# Shaping a minibinder for a Bacteroidales phosphatase

A phenylalanine sits on a helix of the target, a HAD family phosphatase from Bacteroidales, among leucines and glutamates and near a proline-bearing loop. Our 66-residue minibinder faces this patch. Nothing here was made or tested in a laboratory; all structures and binding effects are computed.

Target sequence: MTTPSLKESIYGYNRKNTPHKLAPSAALIDMDGTLYNSMPNHAKAWHRTISELGISCTLEEFFLYEGRTGTDTINLIWNRAFGKDADPEEAARIYDKKAAYFAQMGIPGTITGAQSAVAALIDRNITTVLVTGSGQPSTLQRLDTDFPNAFPTHRRITSASVTHGKPHPEPFQKAMQLANVKPWQCIAIDNAPLGVESAAKAGAFTIGIVTGPIQVSDLYNAGADIVFTSMQELTEKLTELLDHQL

Starting binder: VRSFLDLTDREFRDIERFAARARSAREYYRYLLRQGLSRRDAGYFVRIAAFYGLAENFDDYDDFDD

A model of the two together, with the target as the first chain:
Amino acid sequence: MTTPSLKESIYGYNRKNTPHKLAPSAALIDMDGTLYNSMPNHAKAWHRTISELGISCTLEEFFLYEGRTGTDTINLIWNRAFGKDADPEEAARIYDKKAAYFAQMGIPGTITGAQSAVAALIDRNITTVLVTGSGQPSTLQRLDTDFPNAFPTHRRITSASVTHGKPHPEPFQKAMQLANVKPWQCIAIDNAPLGVESAAKAGAFTIGIVTGPIQVSDLYNAGADIVFTSMQELTEKLTELLDHQL
Amino acid sequence: VRSFLDLTDREFRDIERFAARARSAREYYRYLLRQGLSRRDAGYFVRIAAFYGLAENFDDYDDFDD
């Protein structure tokens, strides 16, 4: 696979979206793995929770579920083990146990470069909207401290906001509605293939960020228009992205 | 070739047992392929295990992407 330049990616996006051209006024931004280095703690909390129910599971699988809602994760496992979805009340209790274990592990640090990238977007008058499959209160409570003025409560799409989580386009579509933008008027930023697929299906210019073991090619295969290898690279490319004349 | 999502609970139990014994990334990768996983899914498992230190004996997880 040949890796495109940012200029080539913008040109390709505009061609697919004719007569509309990329003109971002909002950024739709994932939380876990994009803003916070939180996936190891999520995976450990899930693994402990599911194992205590007597269901066989691996730590690795929970990294592959990154982006899904808690209910979707539980139902994948329930179907594997029992051939059916979990009762909604039981799913809620399972999620609450997982959330408690996650909270006990402390707050994960921010992804290197994430604070600067979000600040740069705000400095350019880009409306920032959180788009996460997580309902985890402990991480959500830190957003105002770690990312000042970026993600007030009314600019958050969480698992509670949607009927269908990532990779379904609904989370990003709702984020677009919230920011009052069309798909070509925003960029989406996500580190996980499920989130990239979700954003691309919603029609956003989709930026994959490599922050863990997921490969550049996996993000392009999921539908990313461009992949950056760090949030620092996003910041470095921001002027070109926002001020292009293609 | 099977997606990771197509595995049964018993198959996951077998994978978990093998992962606890595996002494190298290559051994684990080849095992996952023998279970019918795609190269993509087997590679993901091994890279995740190596990247996050889930297996002490893994030597070079990048070998399994190519």
């Amino acid at each position: 696979m040949t890796t495109p330049s940012l200029k080539e990616s913008i040109y390709g996006y505009n061609r697919k979206n004719t007569p509309h051209k990329l003109a971002p006024s909002a950024a739709l931004i994932d939380m876990d793995g994009t803003l916070y280095n939180s996936m190891p703690n999520h995976a450990k909390a899930w693994h402990r929770t599911i194992s205590e129910l007597g269901i066989s599971c691996t730590l690795e699988e929970f990294f592959l579920y990154e982006g899904r809602t808690g209910t979707d994760t539980i139902n994948l496992i329930w179907n594997r083990a029992f051939g059916k979805d979990a009762d909604p009340e039981e799913a809620a209790r399972i999620y609450d146990k997982k959330a408690a274990y996650f909270a006990q592990m402390g707050i994960p640090g921010t992804i290197t470069g994430a604070q600067s990238a979000v600040a740069a977007l705000i400095d350019r008058n880009i409306t920032t909207v959180l788009v996460t499959g997580s309902g985890q209160p402990s991480t959500l409570q830190r957003l105002d401290t770690d990312f000042p003025n970026a993600f007030p409560t009314h600019r958050r799409i969480t698992s509670a906001s949607v009927t269908h989580g990532k990779p379904h386009p609904e989370p990003f579509q709702k984020a677009m509605q919230l920011a009052n933008v069309k798909p070509w008027q925003c960029i989406a930023i996500d580190n996980a293939p499920l989130g990239v697929e979700s954003a691309a299906k919603a029609g956003a210019f989709t930026i994959g960020i490599v922050t863990g073991p997921i490969q550049v090619s996996d993000l392009y295969n999921a539908g990313a228009d461009i992949v950056f290898t760090s949030m620092q690279e996003l910041t470095e490319k921001l002027t070109e992205l926002l001020d292009h004349q293609l | 070739v099977r997606s990771f999502l197509d595995l049964t609970d018993r198959e996951f139990r077998d994978i978990e047992r093998f992962a606890a014994r595996a002494r190298s990334a290559r051994e684990y990768y080849r095992y996952l392929l023998r279970q019918g996983l795609s190269r993509r899914d087997a590679g993901y498992f091994v890279r995740i295990a190596a990247f996050y230190g889930l297996a002490e004996n893994f030597d070079d997880y990048d070998d399994f992407d190519d």

Each design applies replacements to the running best, initially the starting binder, and is compared with it. Residues belong to the binder unless assigned to the target.

## Design 1

What does L7->F + F45->L + I48->V + D65->E do?

Prediction: The set is tolerated, ranking about level, and is not kept. In helix 3, the smaller L45 holds target E60 and L64 but gives up T58 and E61, while V48 trades target L64 for P213. Y44 loses its hydrogen bond to target D218 and finds the backbone of target F63. Loop residues F7 and E65 only graze the target.

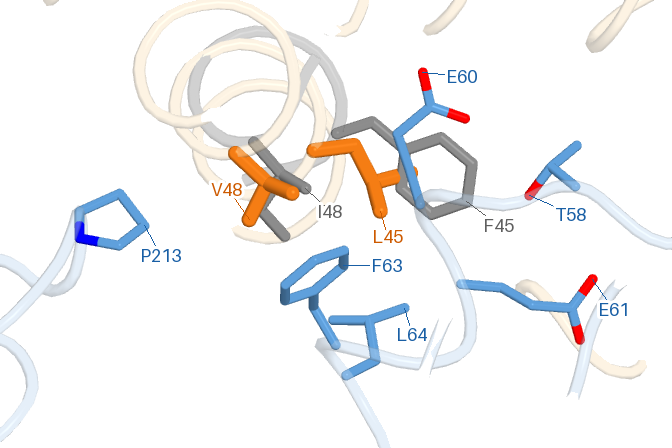
F45->L and I48->V, with old side chains gray, new ones orange, and target residues including E60, F63 and L64 blue. Only one of the repeated predictions is pictured each time, with dashes for its possible hydrogen bonds; the text counts only contacts that most of the models share.

## Design 2

How does L5->D + F51->Y fare?

Prediction: It ranks worse and is dropped. Originally, loop residue L5 brushes target Y65 and L76, and F51 in helix 3 rests on target G212 and P213. The new binder cannot be placed reliably, so its contacts offer no explanation.

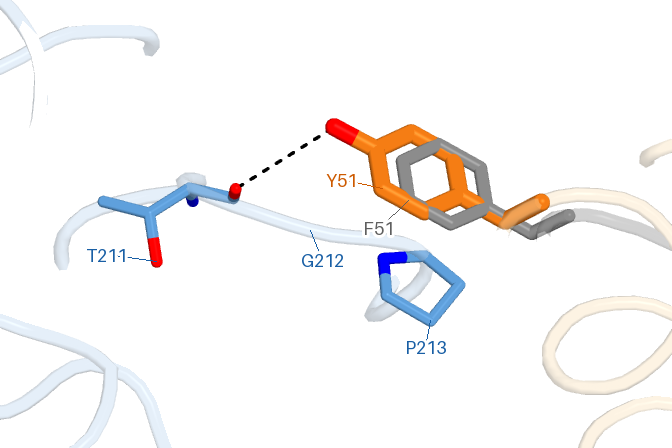
F51->Y beside target T211, G212 and P213.

## Design 3

What follows from L7->M + R40->L + R47->E + Y52->A?

Prediction: The modelled interaction gets much weaker, with no dependable pose, and the starting binder stays. The replacements remove R40's salt bridge to target D218, reverse the charge beside target Q215, and delete the ring lying on target P40, F63 and P213. Any of these could be costly.

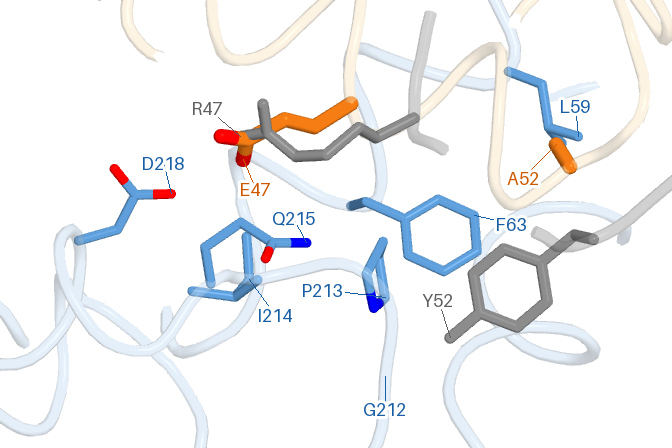
R47->E and Y52->A near target F63, P213 and Q215.

## Design 4

How does the binder respond to F4->Y + Y44->F + F45->K?

Prediction: It comes out behind and is set aside; its placement is uncertain. F44 lacks the hydroxyl that bonds to target D218, and K45 replaces a ring spanning target T58, E60, E61 and L64. Lysine might seem to suit those glutamates, but it may cover the leucine poorly. The part played by Y4 is unknown.

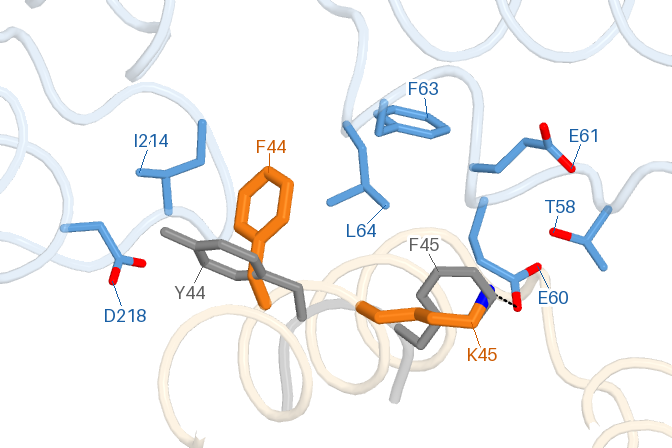
Y44->F and F45->K near target E60, E61, L64 and D218.

## Design 5

What happens with R47->K + A49->T + L54->F?

Prediction: The combination is predicted to be damaging and is discarded. In the starting binder, R47 touches target Q215, A49 meets target E60, and L54 lies against target L59 and E60. Larger side chains at 49 and 54 may crowd this area, though no trustworthy pose confirms it.

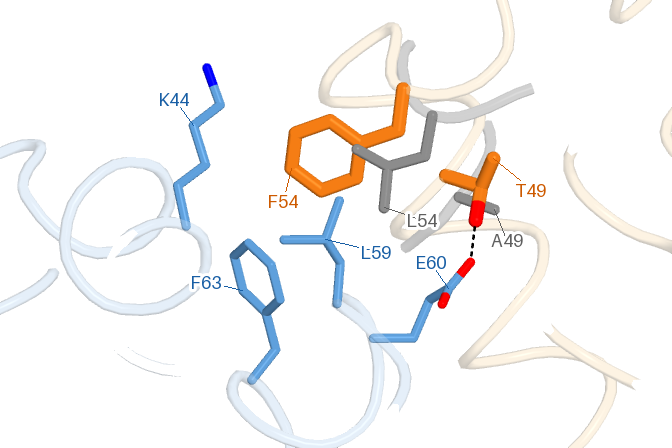
L54->F and A49->T beside target L59 and E60.

## Design 6

Where does Y44->I + F51->Y rank?

Prediction: It ranks about the same, leaving the running best unchanged. I44 keeps target L64 but loses D218. Y51 stays on target G212 and P213, and its hydroxyl reaches the backbone of target T211. Gain and loss may cancel. Since Y51 is tolerated here, suspicion for design 2 shifts toward D5.

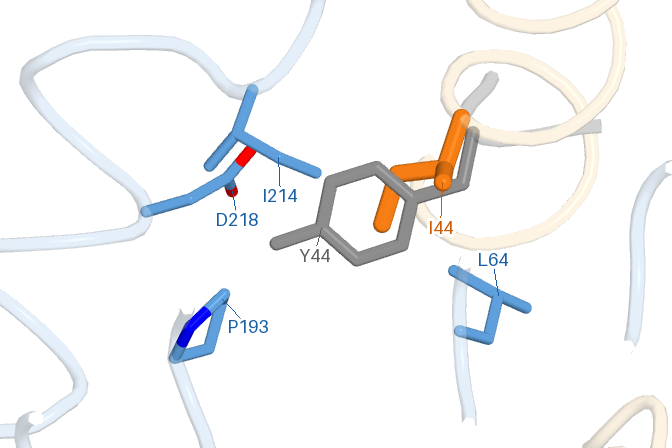
Y44->I near target L64, I214 and D218.

## Design 7

What comes of F4->P + D9->Q + F12->H + Y52->M?

Prediction: The modelled interaction gets stronger, and this becomes the running best. In helix 1, H12 hydrogen-bonds to target E61 and R80, where phenylalanine could only pack. The longer Q9 keeps the bond to target S56's backbone and also reaches target R80. Flexible M52 retains target P40 and F63, exchanging P213 for K44 and L59. Of P4's neighbours, only target L64 remains in contact. Better polar pairing is a plausible reason, but no replacement is isolated.

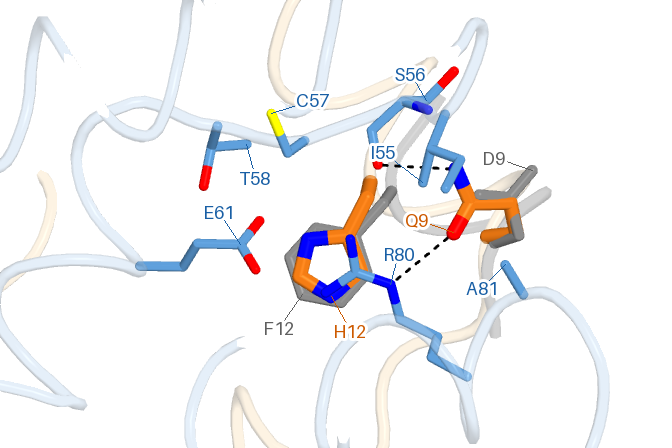
F12->H and D9->Q near target S56, E61 and R80.

## Design 8

What is the effect of Q9->V + R13->Q + E16->D + F51->K?

Prediction: It falls far behind and is not kept, and no convincing binding arrangement emerges. Valine cannot make Q9's side-chain hydrogen bonds, and the shorter D16 may miss E16's partner, target H47. Lysine removes the ring that now covers target P40, F63, G212 and P213. Polar and nonpolar losses probably add up.

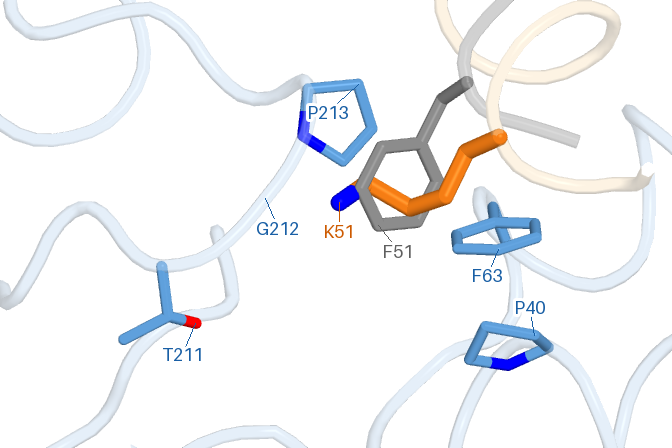
F51->K near target P40, F63, G212 and P213.

## Design 9

How does H12->V + I15->R + M52->F + L54->I turn out?

Prediction: It ranks far worse and is abandoned. V12 cannot hydrogen-bond to target E61 or R80, and R15 puts a charge where isoleucine meets target T58. F52 and I54 reshape the surface facing target L59. With the pose unresolved, blame cannot be assigned.

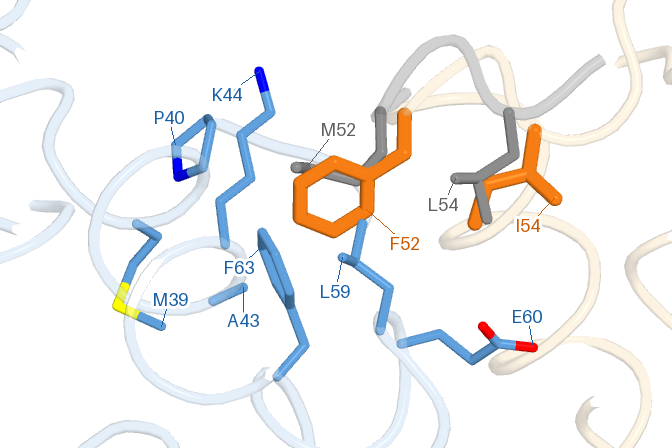
M52->F and L54->I near target P40, K44, L59 and F63.

## Design 10

What does L5->D + I48->V bring?

Prediction: A weaker modelled interaction, so design 7 remains the running best. V48 touches target E60, F63 and P213 just as isoleucine does. D5 leaves target Y65 for L76, placing a carboxylate against a nonpolar side chain. That mismatch is the likelier cause.

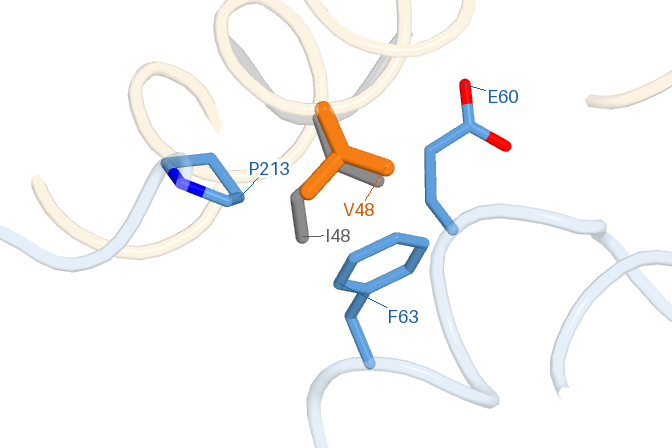
I48->V beside target E60, F63 and P213.

## Design 11

How does Y44->I + I48->V compare?

Prediction: It comes out far ahead, and both replacements carry forward. I44 keeps target L64 and I214 and adds packing against D218, while V48 keeps the same partners. P4's backbone gains a hydrogen bond to target R80 and L5 reaches target L76, although Q9 loses target R80 and R40 loses its salt bridge.

Smaller side chains on neighbouring helical turns may let the binder seat better. Each has appeared before without a gain, so the benefit seems to depend on their pairing or on the surrounding sequence.

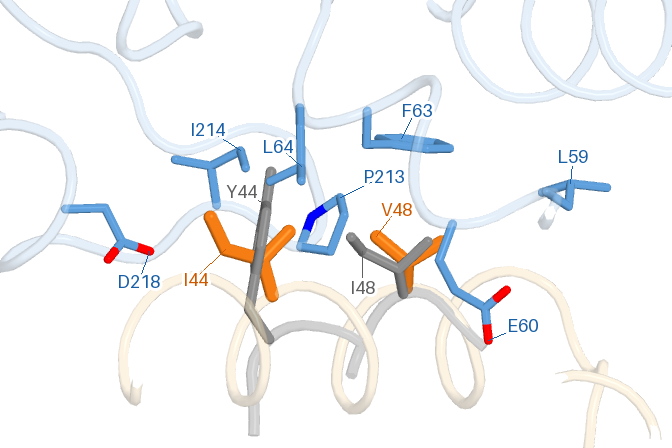
I48->V and Y44->I near target F63, L64, P213 and I214.

## Design 12

What results from R13->P + I44->V?

Prediction: The pair ranks worse, and design 11 stays. V44, a carbon shorter, holds target L64 and I214 but no longer reaches D218. P13 merely touches target S56, where arginine makes a hydrogen bond, and proline may also distort helix 1. Either replacement could be responsible.

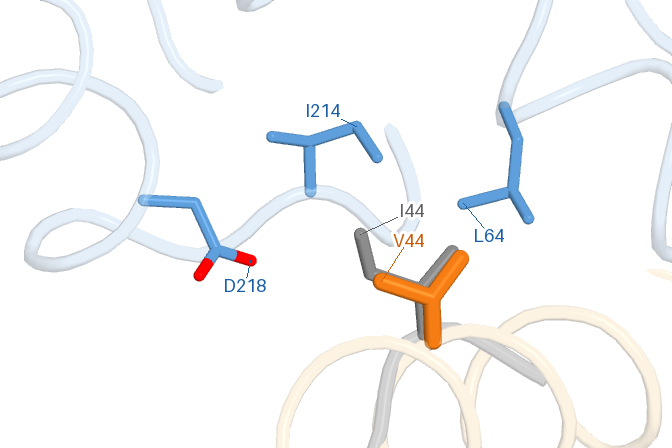
I44->V beside target L64, I214 and D218.

## Design 13

How does the interface take E16->N + D41->T + F51->Y?

Prediction: The set is predicted to be advantageous and becomes the running best. Y51 preserves the ring's packing on target P40, F63, G212 and P213 and adds a hydrogen bond to target N37. N16 stays against target T58 while switching its hydrogen bond from target H47 to the backbone of C57. T41 largely withdraws from target L64. The new bonds may help, as may shedding acidic groups near an acidic patch, but their effects cannot be separated.

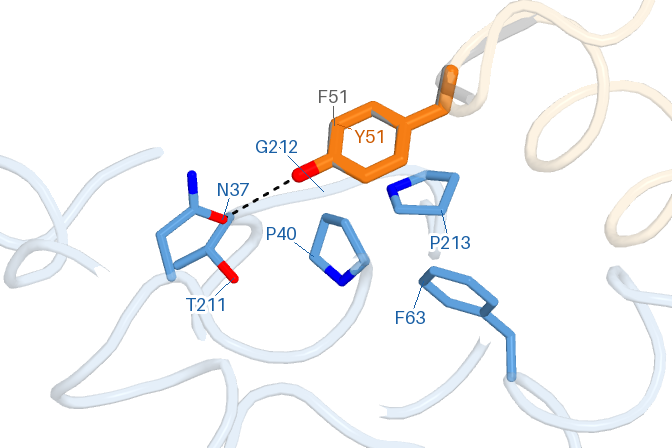
F51->Y near target N37, P40, F63 and P213.

## Design 14

What happens under Q9->Y + R47->T + L54->H + D65->L?

Prediction: It comes out behind and is dropped. Y9 loses glutamine's hydrogen bonds to the backbone of target G54 and S56. T47 still bonds to target P213's backbone but loses the bond to Q215. H54 lets go of target L59, while L65 stays peripheral. These scattered losses probably add up.

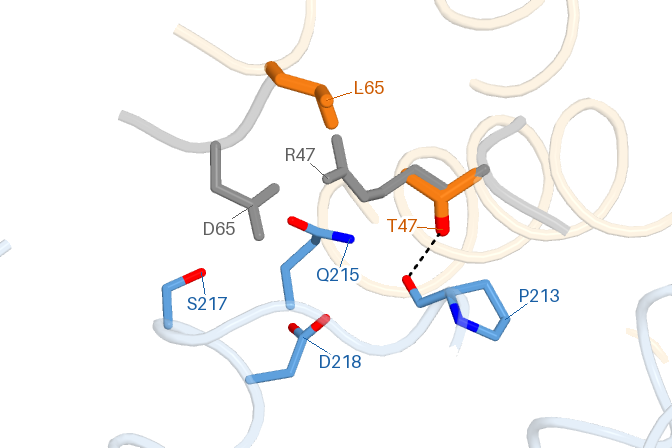
R47->T and D65->L near target P213, Q215 and S217.

## Design 15

Where does L5->D + Q9->E leave the binder?

Prediction: Far behind in the ranking, so design 13 stays. D5 gains a salt bridge to target R80 and a hydrogen bond to target Y65, but sits near the like charge of target E61, and P4 loses its backbone bond to target R80. E9 bonds to target S56 but loses G54 and I55. The new salt bridge apparently cannot repay these costs. Every design carrying D5 has ranked worse, though it always comes with another replacement.

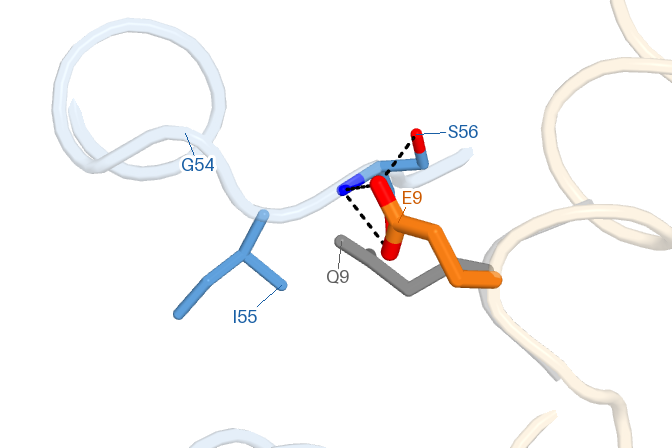
Q9->E beside target G54, I55 and S56.

## Design 16

What does L5->R + I44->L + R47->Y do?

Prediction: The modelled interaction gets much weaker, and the set is not kept. R5 loses target Y65 and approaches the positive charge of target R68, while P4 again loses its bond to target R80. L44 misses target D218. Y47 lies against target P213 and Q215 without arginine's hydrogen bonds. Together with the D5 designs, this suggests that neither charge suits position 5.

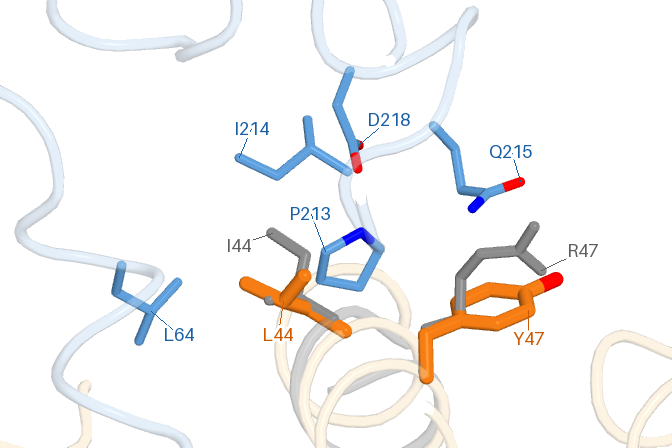
I44->L and R47->Y near target L64, P213, Q215 and D218.

## The resulting binder

Design 13 is the overall best, combining the replacements of designs 7, 11 and 13. It ranks far better than the starting binder, and its predicted interface is confident.

Final sequence: VRSPLDLTQREHRDINRFAARARSAREYYRYLLRQGLSRRTAGIFVRVAAYMGLAENFDDYDDFDD

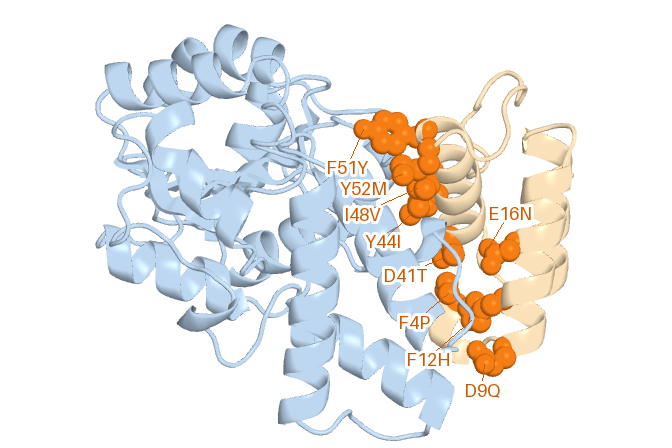
The final complex, with the target pale blue, the binder pale orange, and side chains that differ from the start as orange spheres.

## What this target wants

The predictions favor a largely nonpolar face on helix 3. Compact, branched I44 and V48 cover target L64, I214, F63 and P213, and F45 spans target T58, E60, E61 and L64. Position 51 suits an aromatic ring over target P40 and P213, with tyrosine also reaching target N37. Flexible M52 and nonpolar L54 meet target L59.

Around this core, they favor hydrogen-bonding side chains. Q9, R13 and N16 engage the target's loop from G54 to C57, H12 pairs with target R80, and R47 bonds to target P213 and Q215. R40 regains its salt bridge to target D218 in the final model. Near the N-terminus, L5 rests on target Y65 and L76, beside P4's backbone bond to target R80.

The predictions disfavor designs that put a charge at position 5, lysine at 45 or 51, or proline at 13, or that strip hydrogen-bonding ability from 12 or replace Q9 or R47. Because replacements always come in groups, each preference remains an inference.